# Antibody replacements against a lysozyme inhibitor

An aspartate on one strand of this lysozyme inhibitor made the most distinctive feature of the binding site, accepting hydrogen bonds from tyrosines on separate loops of the starting antibody Fv. A hydrophobic patch lay to one side of it, and a short asparagine-glycine turn to the other.

Target: MKKTALALALFTLPVYANTHVYECEMSVAEVKNDEICNVVKANYGAMIVDSGEQFYVVRDDRVLSSPYLTRRNGKLSGVGEDKFVYDKSGDVYGVHAKNASYLFDDCKEVG

Starting design: VH: QVQLVQSGAEVVKPGASVKVSCKASGYNFRFSTIHWVRQAPGQGLEWIGSIIVLYVTANYAQKFQGRATLTVDTSISTAYMELSRLRSDDTAVYYCTREPYLQPGRMDVWGKGTTVTVSS VL: DIVMTQTPLSLSVTPGQPASISCKSSQSLLDSKGDNMLSWYLQKPGQSPQSLIYKASNRQSGVPDRFSGSGSGTDFTLKISRVEAEDVGVYYCGQNFEFPLTFGSGTKVEIK

The two are predicted to dock like this:
């Protein structure tokens, strides 16, 4: 599953000279009433393809694309067409939906 | 009940450094930004900087760039502010305050402050 | 840097009377989500600041409804419909729109 999803994602994504591919752990923070009520580490992580001002999350044969990110108040962020907030700083990535926040950290570069 | 507990008062000499701690409890510390704000005697509020704990990313007001260092230790839910090369005009009460990560624009809980006195 | 101009600098109020404090920013505080990133704080004598209002008009939990915030863009107002003795202190506005965060110079509210 992960290996197949990675191969498909790399094949279809834009590649710049400074593109980096990571294998990251994923945590899911449950959100109720705009507050974190639970944080659990997922059974398996995701691949992150980071082109600098955009990143892609590859998991279970699916690719989730961030919008083009802009720097504001100490991090890169943007709001996607899905209404999720995508942000990153250093080698930590976040995807924030209404009822959950997904964190990708402990990243290791592939290859 | 969300709390920020700050370290005790400090009396230091000019040229020295001080490190103030801010221990958080009652919420998930990683999902916050910790801001540091000071208040000199009889004066208003002055932002020193902040650290986005989720990303361990510090930002500083230009006045403090190169003198202030903001760090965190997430294992004990504690933020730190270190200010170096102290001068008499650094005498102030230093506050930490949190901004919940998912509720930006709310500095909703403040520490009680740490008095730093710079005296020769 | 965004300059925050707060008026008046001091205010002496008869108990039970209304009070109004103005805060003006040197640029718009309206963000891309439509939120006005302006906060109001009260510092009671000998205490740390406490949050009263966030995003221009939202009361922080536990703040009495006699406090209300209004305004948009660059012009903001804090109103206290009936000032009580416990409301004495220095009121600050502050912007949460962009770093560096900046504050007004404060308004000291006293009881006559």
């Amino acid at each position: 599953m992960k290996k197949t999803a990675l191969a498909l994602a790399l094949f279809t994504l834009p590649v710049y000279a400074n593109t980096h591919v990571y294998e990251c752990e994923m945590s899911v923070a449950e959100v109720k009433n705009d507050e974190i009520c639970n944080v659990v580490k997922a059974n398996y992580g995701a691949m992150i393809v980071d082109s600098g001002e955009q990143f892609y999350v590859v998991r279970d044969d699916r690719v989730l694309s961030s919008p083009y990110l802009t720097r504001r108040n100490g991090k890169l962020s943007g709001v996607g067409e899905d209404k999720f907030v995508y942000d990153k700083s250093g080698d930590v990535y976040g995807v924030h939906a209404k009822n959950a926040s997904y964190l990708f950290d402990d990243c290791k570069e592939v290859g | 009940q969300v709390q920020l507990v700050q370290s005790g008062a400090e009396v230091v000499k000019p040229g020295a450094s001080v490190k103030v701690s801010c221990k958080a409890s009652g919420y998930n510390f990683r999902f916050s930004t910790i801001h540091w704000v000071r208040q000199a005697p009889g004066q208003g509020l002055e932002w020193i900087g902040s650290i986005i704990v989720l990303y361990v990313t510090a930002n500083y007001a230009q006045k403090f760039q190169g003198r202030a260092t903001l760090t965190v230790d997430t294992s004990i839910s504690t933020a730190y502010m270190e200010l170096s090369r102290l001068r008499s005009d650094d005498t102030a009460v230093y506050y930490c305050t949190r901004e919940p990560y998912l509720q930006p624009g709310r500095m909703d809980v403040w520490g009680k402050g740490t008095t730093v006195t710079v005296s020769s | 840097d965004i300059v925050m101009t707060q008026t008046p600098l001091s205010l002496s109020v008869t108990p039970g009377q209304p009070a109004s404090i103005s805060c003006k920013s040197s640029q718009s505080l309206l963000d891309s989500k439509g939120d006005n990133m302006l906060s109001w704080y009260l510092q009671k004598p000998g205490q740390s600041p406490q949050s009263l209002i966030y995003k221009a008009s939202n009361r922080q939990s536990g703040v009495p409804d006699r406090f209300s915030g209004s305004g948009s863009g660059t012009d903001f107002t804090l109103k206290i419909s009936r000032v009580e003795a416990e409301d004495v202190g220095v009121y600050y506005c502050g912007q949460n729109f962009e770093f560096p965060l900046t504050f007004g110079s404060g308004t000291k509210v006293e009881i006559k």

Every effect described here came from scoring the interface of a predicted structure, so structures and outcomes alike were computed rather than measured. Residues were numbered sequentially along each chain, without an antibody numbering scheme. Each design made one replacement in the running best and was compared with it.

## The heavy-chain loops over the target's strands

For binding to the target, replacing heavy-chain Tyr101 with His was predicted to be beneficial. In CDR-H3, the tyrosine had hydrogen-bonded to the target's Lys75 and Asp87 and rested against its His96. The histidine kept only the Asp87 bond and settled against the target's Ile36. Meanwhile, heavy-chain Leu102 took up contact with His96, and heavy-chain Arg98 formed a salt bridge with the target's Glu35. The smaller ring may have let the loop seat better while still offering the aspartate a donor. This design became the running best.

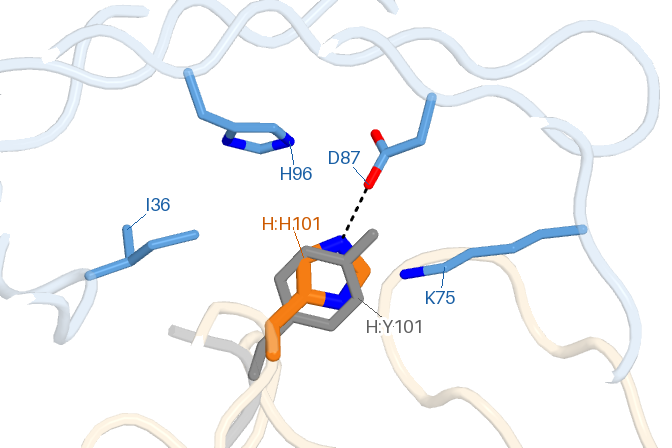
Heavy-chain Tyr101 to His, with the old side chain in gray, the new one in orange and the target's Ile36, Lys75, Asp87 and His96 in blue. Dashes in these pictures mark polar contacts in a single prediction; the text follows the consensus of the predictions, so the two can differ.

The next replacement was heavy-chain Tyr27 to Arg, and the predicted hold on the target came out neither tighter nor looser. This CDR-H1 tyrosine had only grazed the target's Glu35, and the arginine just brushed its Asn38. Neighboring heavy-chain Asn28 gained a hydrogen bond to Glu35, to no evident advantage. The position seemed too peripheral to matter much, and the tyrosine stayed.

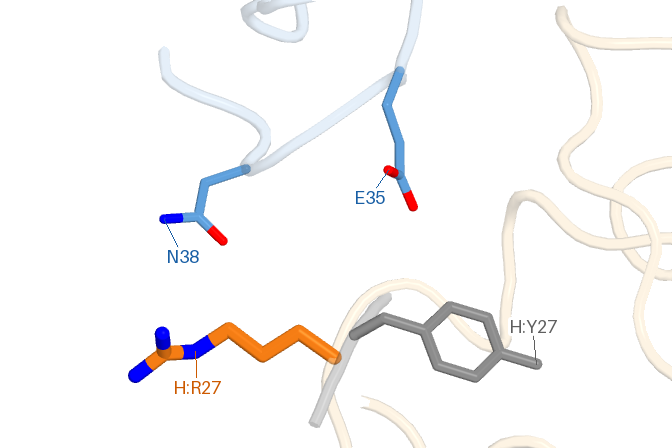
Heavy-chain Tyr27 to Arg, near the target's Glu35 and Asn38.

Heavy-chain Thr57 to Val was worth a look, because it impaired predicted binding. Both side chains lay against the target's Gly74 from CDR-H2, but only threonine could hydrogen-bond to the target's Ser89. Valine has nearly the same shape, with a methyl in place of the hydroxyl, so the lost bond was the likely cost. Threonine was retained.

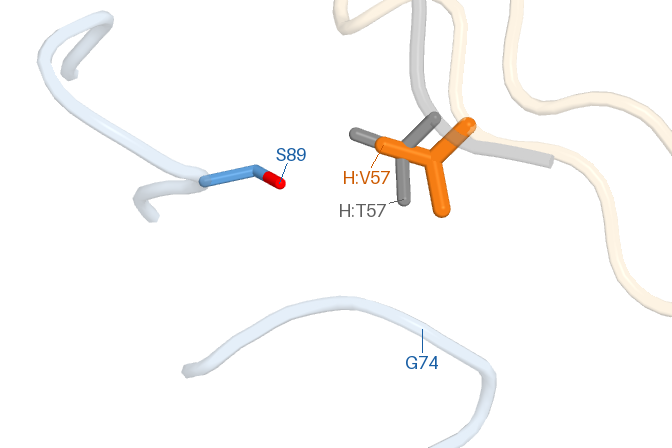
Heavy-chain Thr57 to Val, beside the target's Gly74 and Ser89.

Heavy-chain Leu102 to Gln left the modelled hold far looser than that of the running best. The CDR-H3 leucine had nestled against the target's Val31, Ile36 and His96, and glutamine gave up His96 to heavy-chain His101. The Arg98 salt bridge disappeared, and heavy-chain Tyr55 lost its contact with the target's Lys88 and its bond to the Asp87 backbone. A polar amide was probably a poor match for this hydrophobic patch, and the leucine stayed.

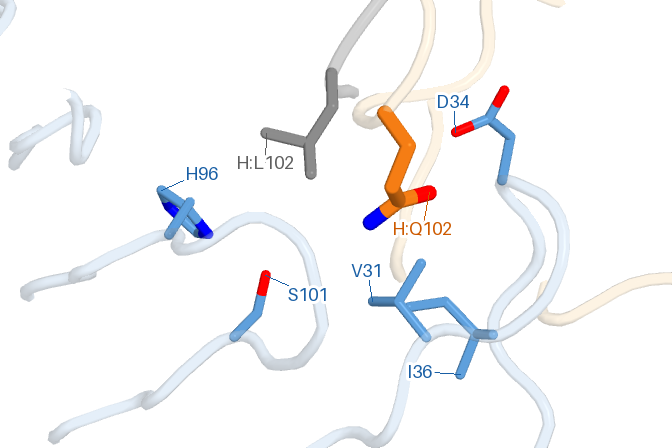
Heavy-chain Leu102 to Gln, among the target's Val31, Asp34, Ile36, His96 and Ser101.

For binding to the target, heavy-chain Gln103 to Phe was computed to be very harmful. The glutamine, also in CDR-H3, had lain against the target's Asp34 and hydrogen-bonded to its backbone. Phenylalanine kept the contact without the bond. Heavy-chain His101 also came away from Ile36, and heavy-chain Tyr55 lost its bond to the Asp87 backbone. These wider losses suggested that the bulky, rigid ring disturbed how the loops sat. The replacement was dropped.

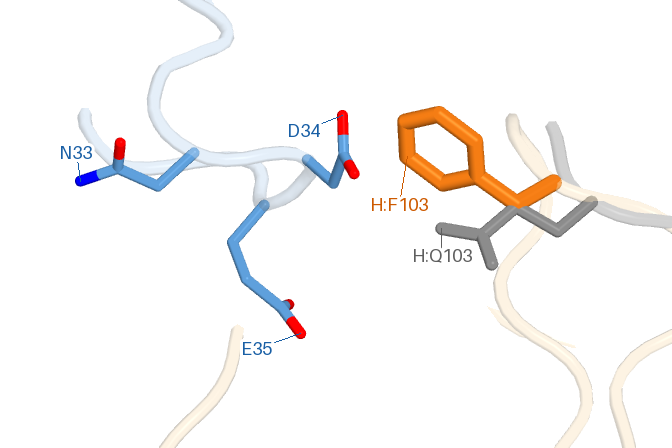
Heavy-chain Gln103 to Phe, beside the target's Asn33, Asp34 and Glu35.

Next came heavy-chain Phe31 to Leu, with a much looser predicted hold. From CDR-H1, the phenylalanine had covered the target's Ala29, Ile36 and Leu103. The leucine design could not be placed reliably on the target, so its contacts could not be read. Hydrophobicity alone was apparently insufficient, and the patch may have needed the reach and flat face of the ring. Phenylalanine was kept.

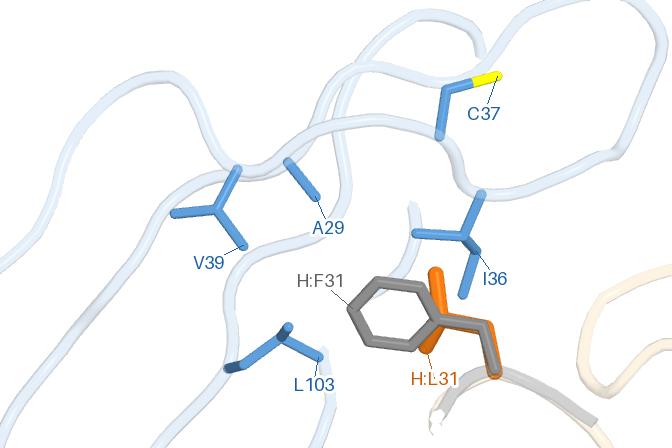
Heavy-chain Phe31 to Leu, laid onto the earlier design's pose, with the target's Ala29, Ile36, Cys37, Val39 and Leu103.

Heavy-chain Asn59 to His merited attention because it weakened predicted binding. The CDR-H2 asparagine had sat at the very edge of the target's Asn73 and Gly74, whereas histidine pressed onto Gly74. New contacts appeared, including a salt bridge from light-chain Asp31 to the target's Arg72. However, heavy-chain Thr57 lost Gly74, and heavy-chain Tyr55 lost its packing and backbone bond at Asp87. The ring seemed to have displaced more useful contacts than it created, and it was not kept.

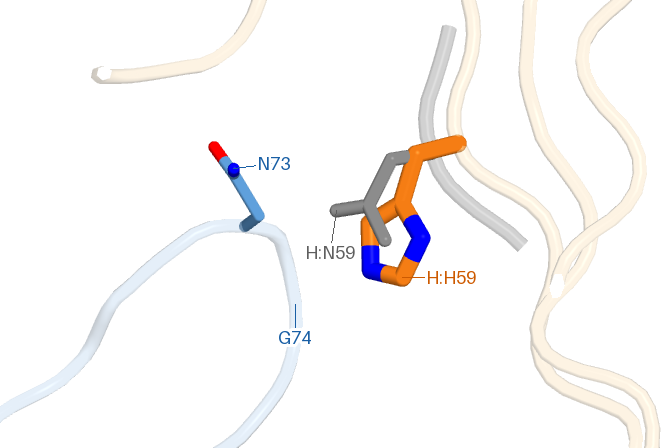
Heavy-chain Asn59 to His, at the target's Asn73 and Gly74.

## The light chain at the Asn73 turn, and the heavy-chain rim

Light-chain Phe99 to Lys left the predicted hold far looser than in the running best. In CDR-L3, the phenylalanine had rested on the target's Asn73 and made a backbone hydrogen bond with it. The lysine design yielded no trustworthy arrangement of the complex. Losing the ring could have been responsible, as could bringing a positive charge near the target's Arg72. The replacement was discarded.

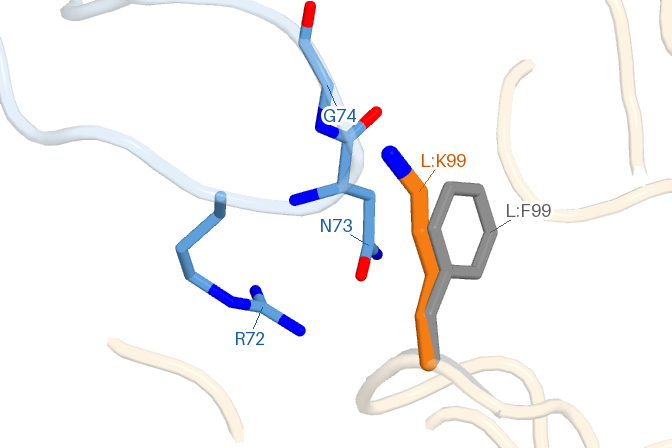
Light-chain Phe99 to Lys, laid onto the earlier design's pose, with the target's Arg72, Asn73 and Gly74.

For binding to the target, light-chain Phe99 to Tyr was predicted to be beneficial. Tyrosine kept the same packing and backbone hydrogen bond at Asn73, so the contacts did not explain the gain. A ring with a polar tip may simply have suited this polar turn better. The design became the running best.

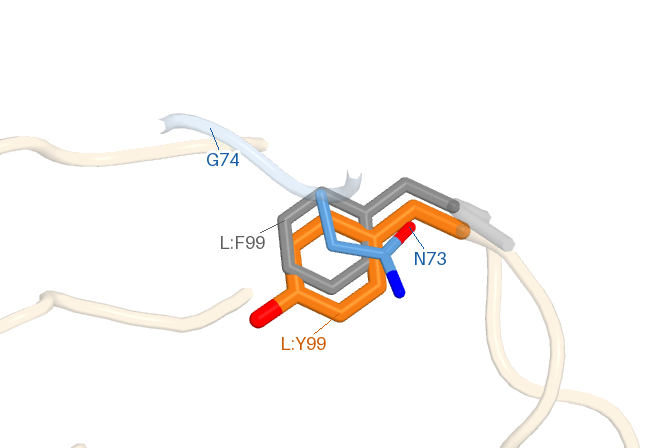
Light-chain Phe99 to Tyr, against the target's Asn73 and Gly74.

Heavy-chain Tyr27 to Arg was then tried on this new background, and the modelled hold was about the same. A glancing contact with the target's Glu35 again gave way to one with its Asn38. This time heavy-chain Asp108 came close to Glu35, a pairing of like charges that carried no evident penalty. The tyrosine stayed.

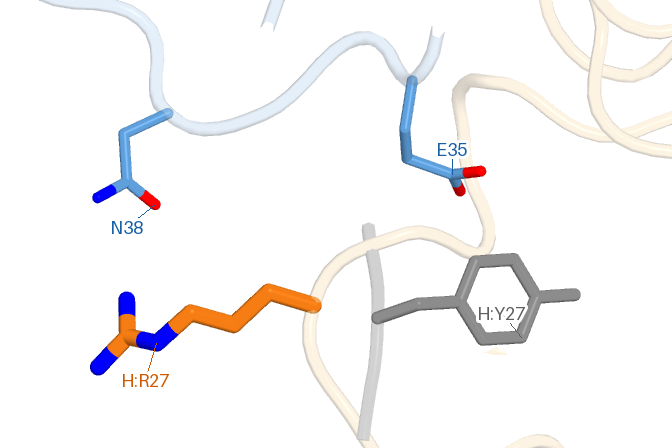
Heavy-chain Tyr27 to Arg, shown with the target's Glu35 and Asn38.

Light-chain Phe97 to Tyr was worth a look, because it did not move predicted binding. Either CDR-L3 residue lay against the target's Arg72 and made backbone hydrogen bonds with Arg72 and Asn73. The added hydroxyl found no partner on the target, which probably explained the indifference. Phenylalanine remained.

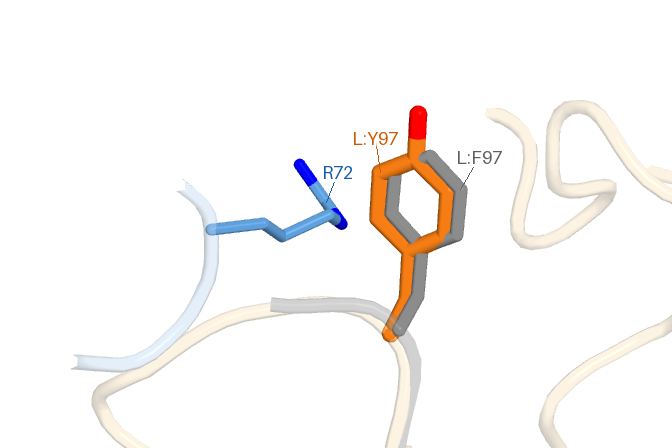
Light-chain Phe97 to Tyr, next to the target's Arg72.

Light-chain Tyr99 to Leu left the computed hold looser than that of the running best. Leucine still touched the target's Asn73, but the backbone bonds to that residue from light-chain positions 99 and 97 were lost. Heavy-chain Gln103 also lost a bond to the target's Asn33 backbone, while heavy-chain Leu54 gained contact with the target's Leu103. The aromatic ring may have helped hold CDR-L3 in register with the turn, and it was retained.

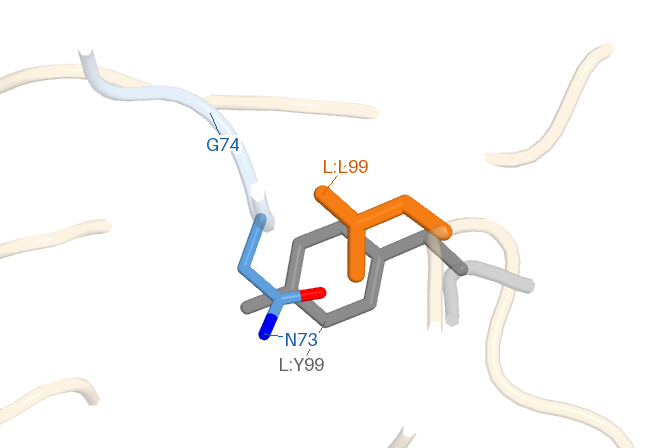
Light-chain Tyr99 to Leu, at the target's Asn73 and Gly74.

## Around the Asp87 strand and the neighboring loops

For binding to the target, heavy-chain Tyr55 to Met was predicted to be harmful. The CDR-H2 tyrosine had spread across the target's Lys75, Asp87, Lys88, Ser89 and Val92, hydrogen-bonding to the side chain and backbone of Asp87. Methionine reached only Ser89 and Gly90. Although heavy-chain Leu54 picked up Val92, heavy-chain Thr57 lost its Ser89 bond, and CDR-H3 lost the His101 contact with Ile36 and the Gln103 bond to Asp34. A flexible chain apparently could not fill the ring's place, and it was not kept.

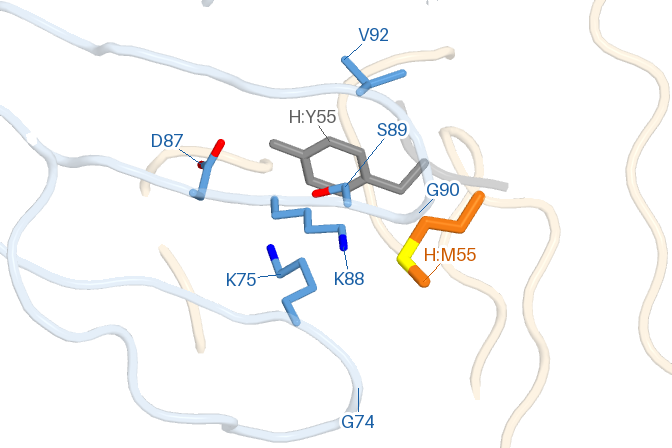
Heavy-chain Tyr55 to Met, with the target's Gly74, Lys75, Asp87, Lys88, Ser89, Gly90 and Val92.

The following replacement was heavy-chain Tyr55 to Phe, and the predicted hold was tighter. Phenylalanine covered the same target residues as tyrosine while giving up the hydrogen bonding to Asp87. Taken with the methionine result, this pointed to the ring as the valuable part. The hydroxyl's bonds may not have repaid the cost of stripping away its water, particularly with heavy-chain His101 already serving Asp87. This design became the running best.

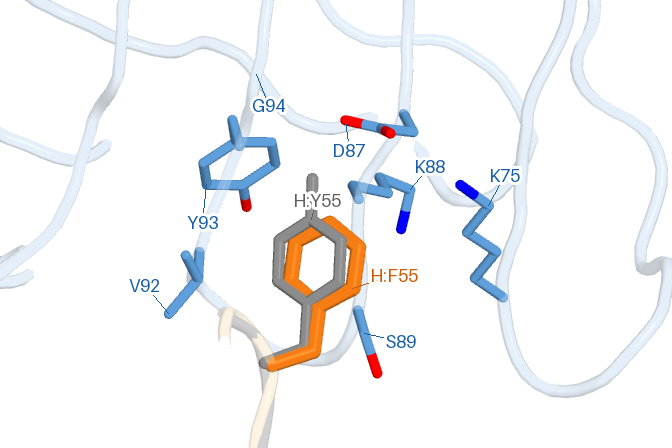
Heavy-chain Tyr55 to Phe, among the target's Lys75, Asp87, Lys88, Ser89, Val92, Tyr93 and Gly94.

Light-chain Tyr99 to Asp was of interest because it impaired modelled binding. Aspartate preserved both the packing and the backbone bond at the target's Asn73. However, light-chain Phe97 lost its own bond to Asn73, and heavy-chain Ile52 lost contact with the target's Gly74. As with leucine, removing the ring seemed to unsettle the neighbors around the turn. Tyrosine stayed.

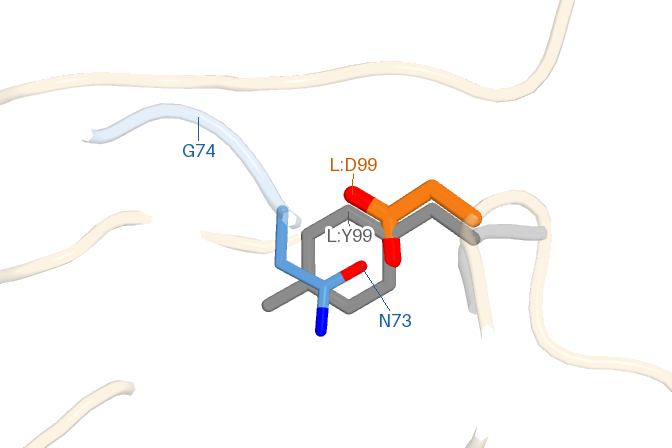
Light-chain Tyr99 to Asp, beside the target's Asn73 and Gly74.

Heavy-chain Gln103 to Leu left the predicted hold about as it was in the running best. Leucine stayed against the target's Asp34 but gave up the bonds to the Asn33 and Asp34 backbone, while heavy-chain Pro100 gained contact with the target's Glu35. Those bonds therefore looked dispensable or replaceable, making size and shape the likelier trouble with phenylalanine, though that had been tested on an earlier background. Glutamine was kept.

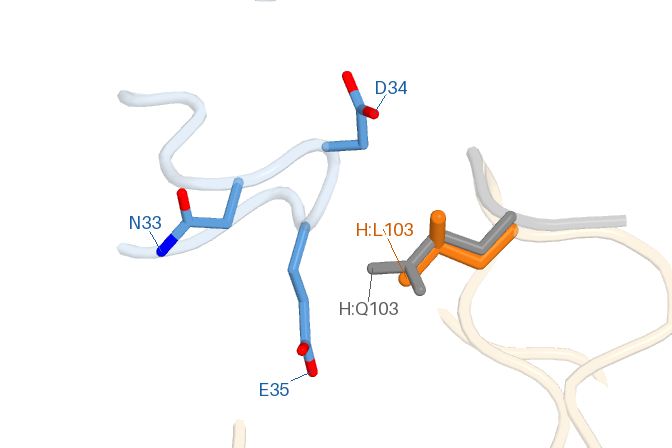
Heavy-chain Gln103 to Leu, near the target's Asn33, Asp34 and Glu35.

For binding to the target, heavy-chain Ile52 to Leu was computed to be inconsequential. The CDR-H2 isoleucine had touched the target's Gly74 and Lys75, and leucine kept only Lys75. Either branching pattern seemed adequate here, and the isoleucine remained.

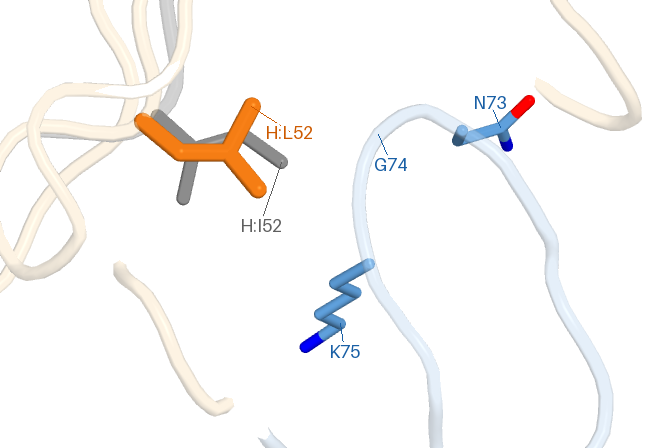
Heavy-chain Ile52 to Leu, with the target's Asn73, Gly74 and Lys75.

## The interface as a whole

The best design overall combined heavy-chain Tyr101 to His, light-chain Phe99 to Tyr and heavy-chain Tyr55 to Phe. Its interface was modelled with confidence, and its predicted binding was far better than that of the starting design.

Final design: VH: QVQLVQSGAEVVKPGASVKVSCKASGYNFRFSTIHWVRQAPGQGLEWIGSIIVLFVTANYAQKFQGRATLTVDTSISTAYMELSRLRSDDTAVYYCTREPHLQPGRMDVWGKGTTVTVSS VL: DIVMTQTPLSLSVTPGQPASISCKSSQSLLDSKGDNMLSWYLQKPGQSPQSLIYKASNRQSGVPDRFSGSGSGTDFTLKISRVEAEDVGVYYCGQNFEYPLTFGSGTKVEIK

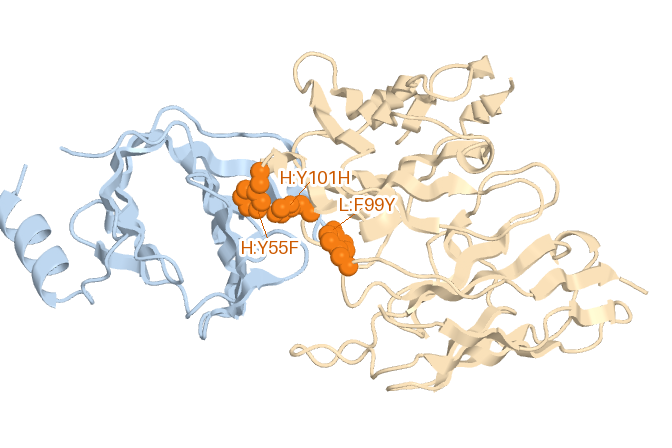
The whole final complex, with the target in pale blue, the binder in pale orange and the side chains that differ from the start as orange spheres.

The predictions favored aromatic rings at three places: Phe at heavy-chain 31 over the target's Ile36 and Leu103, Phe at heavy-chain 55 along its Asp87 strand, and Tyr at light-chain 99 against its Asn73. They also favored a hydrophobic Leu at heavy-chain 102 for the target's Val31, Ile36 and His96. The preferred polar partners were the compact His at heavy-chain 101 for the target's Asp87 and the Thr hydroxyl at heavy-chain 57 for its Ser89. Heavy-chain Arg30 and Arg98 formed salt bridges with the target's Asp105 and Glu35, respectively, but were never varied.

Heavy-chain 27, 52 and 103 and light-chain 97 each tolerated an alternative without predicted gain. The predictions argued against non-aromatic side chains at the three ring positions, a polar amide at heavy-chain 102, loss of the hydroxyl at heavy-chain 57, and a ring in place of heavy-chain Asn59 or Gln103.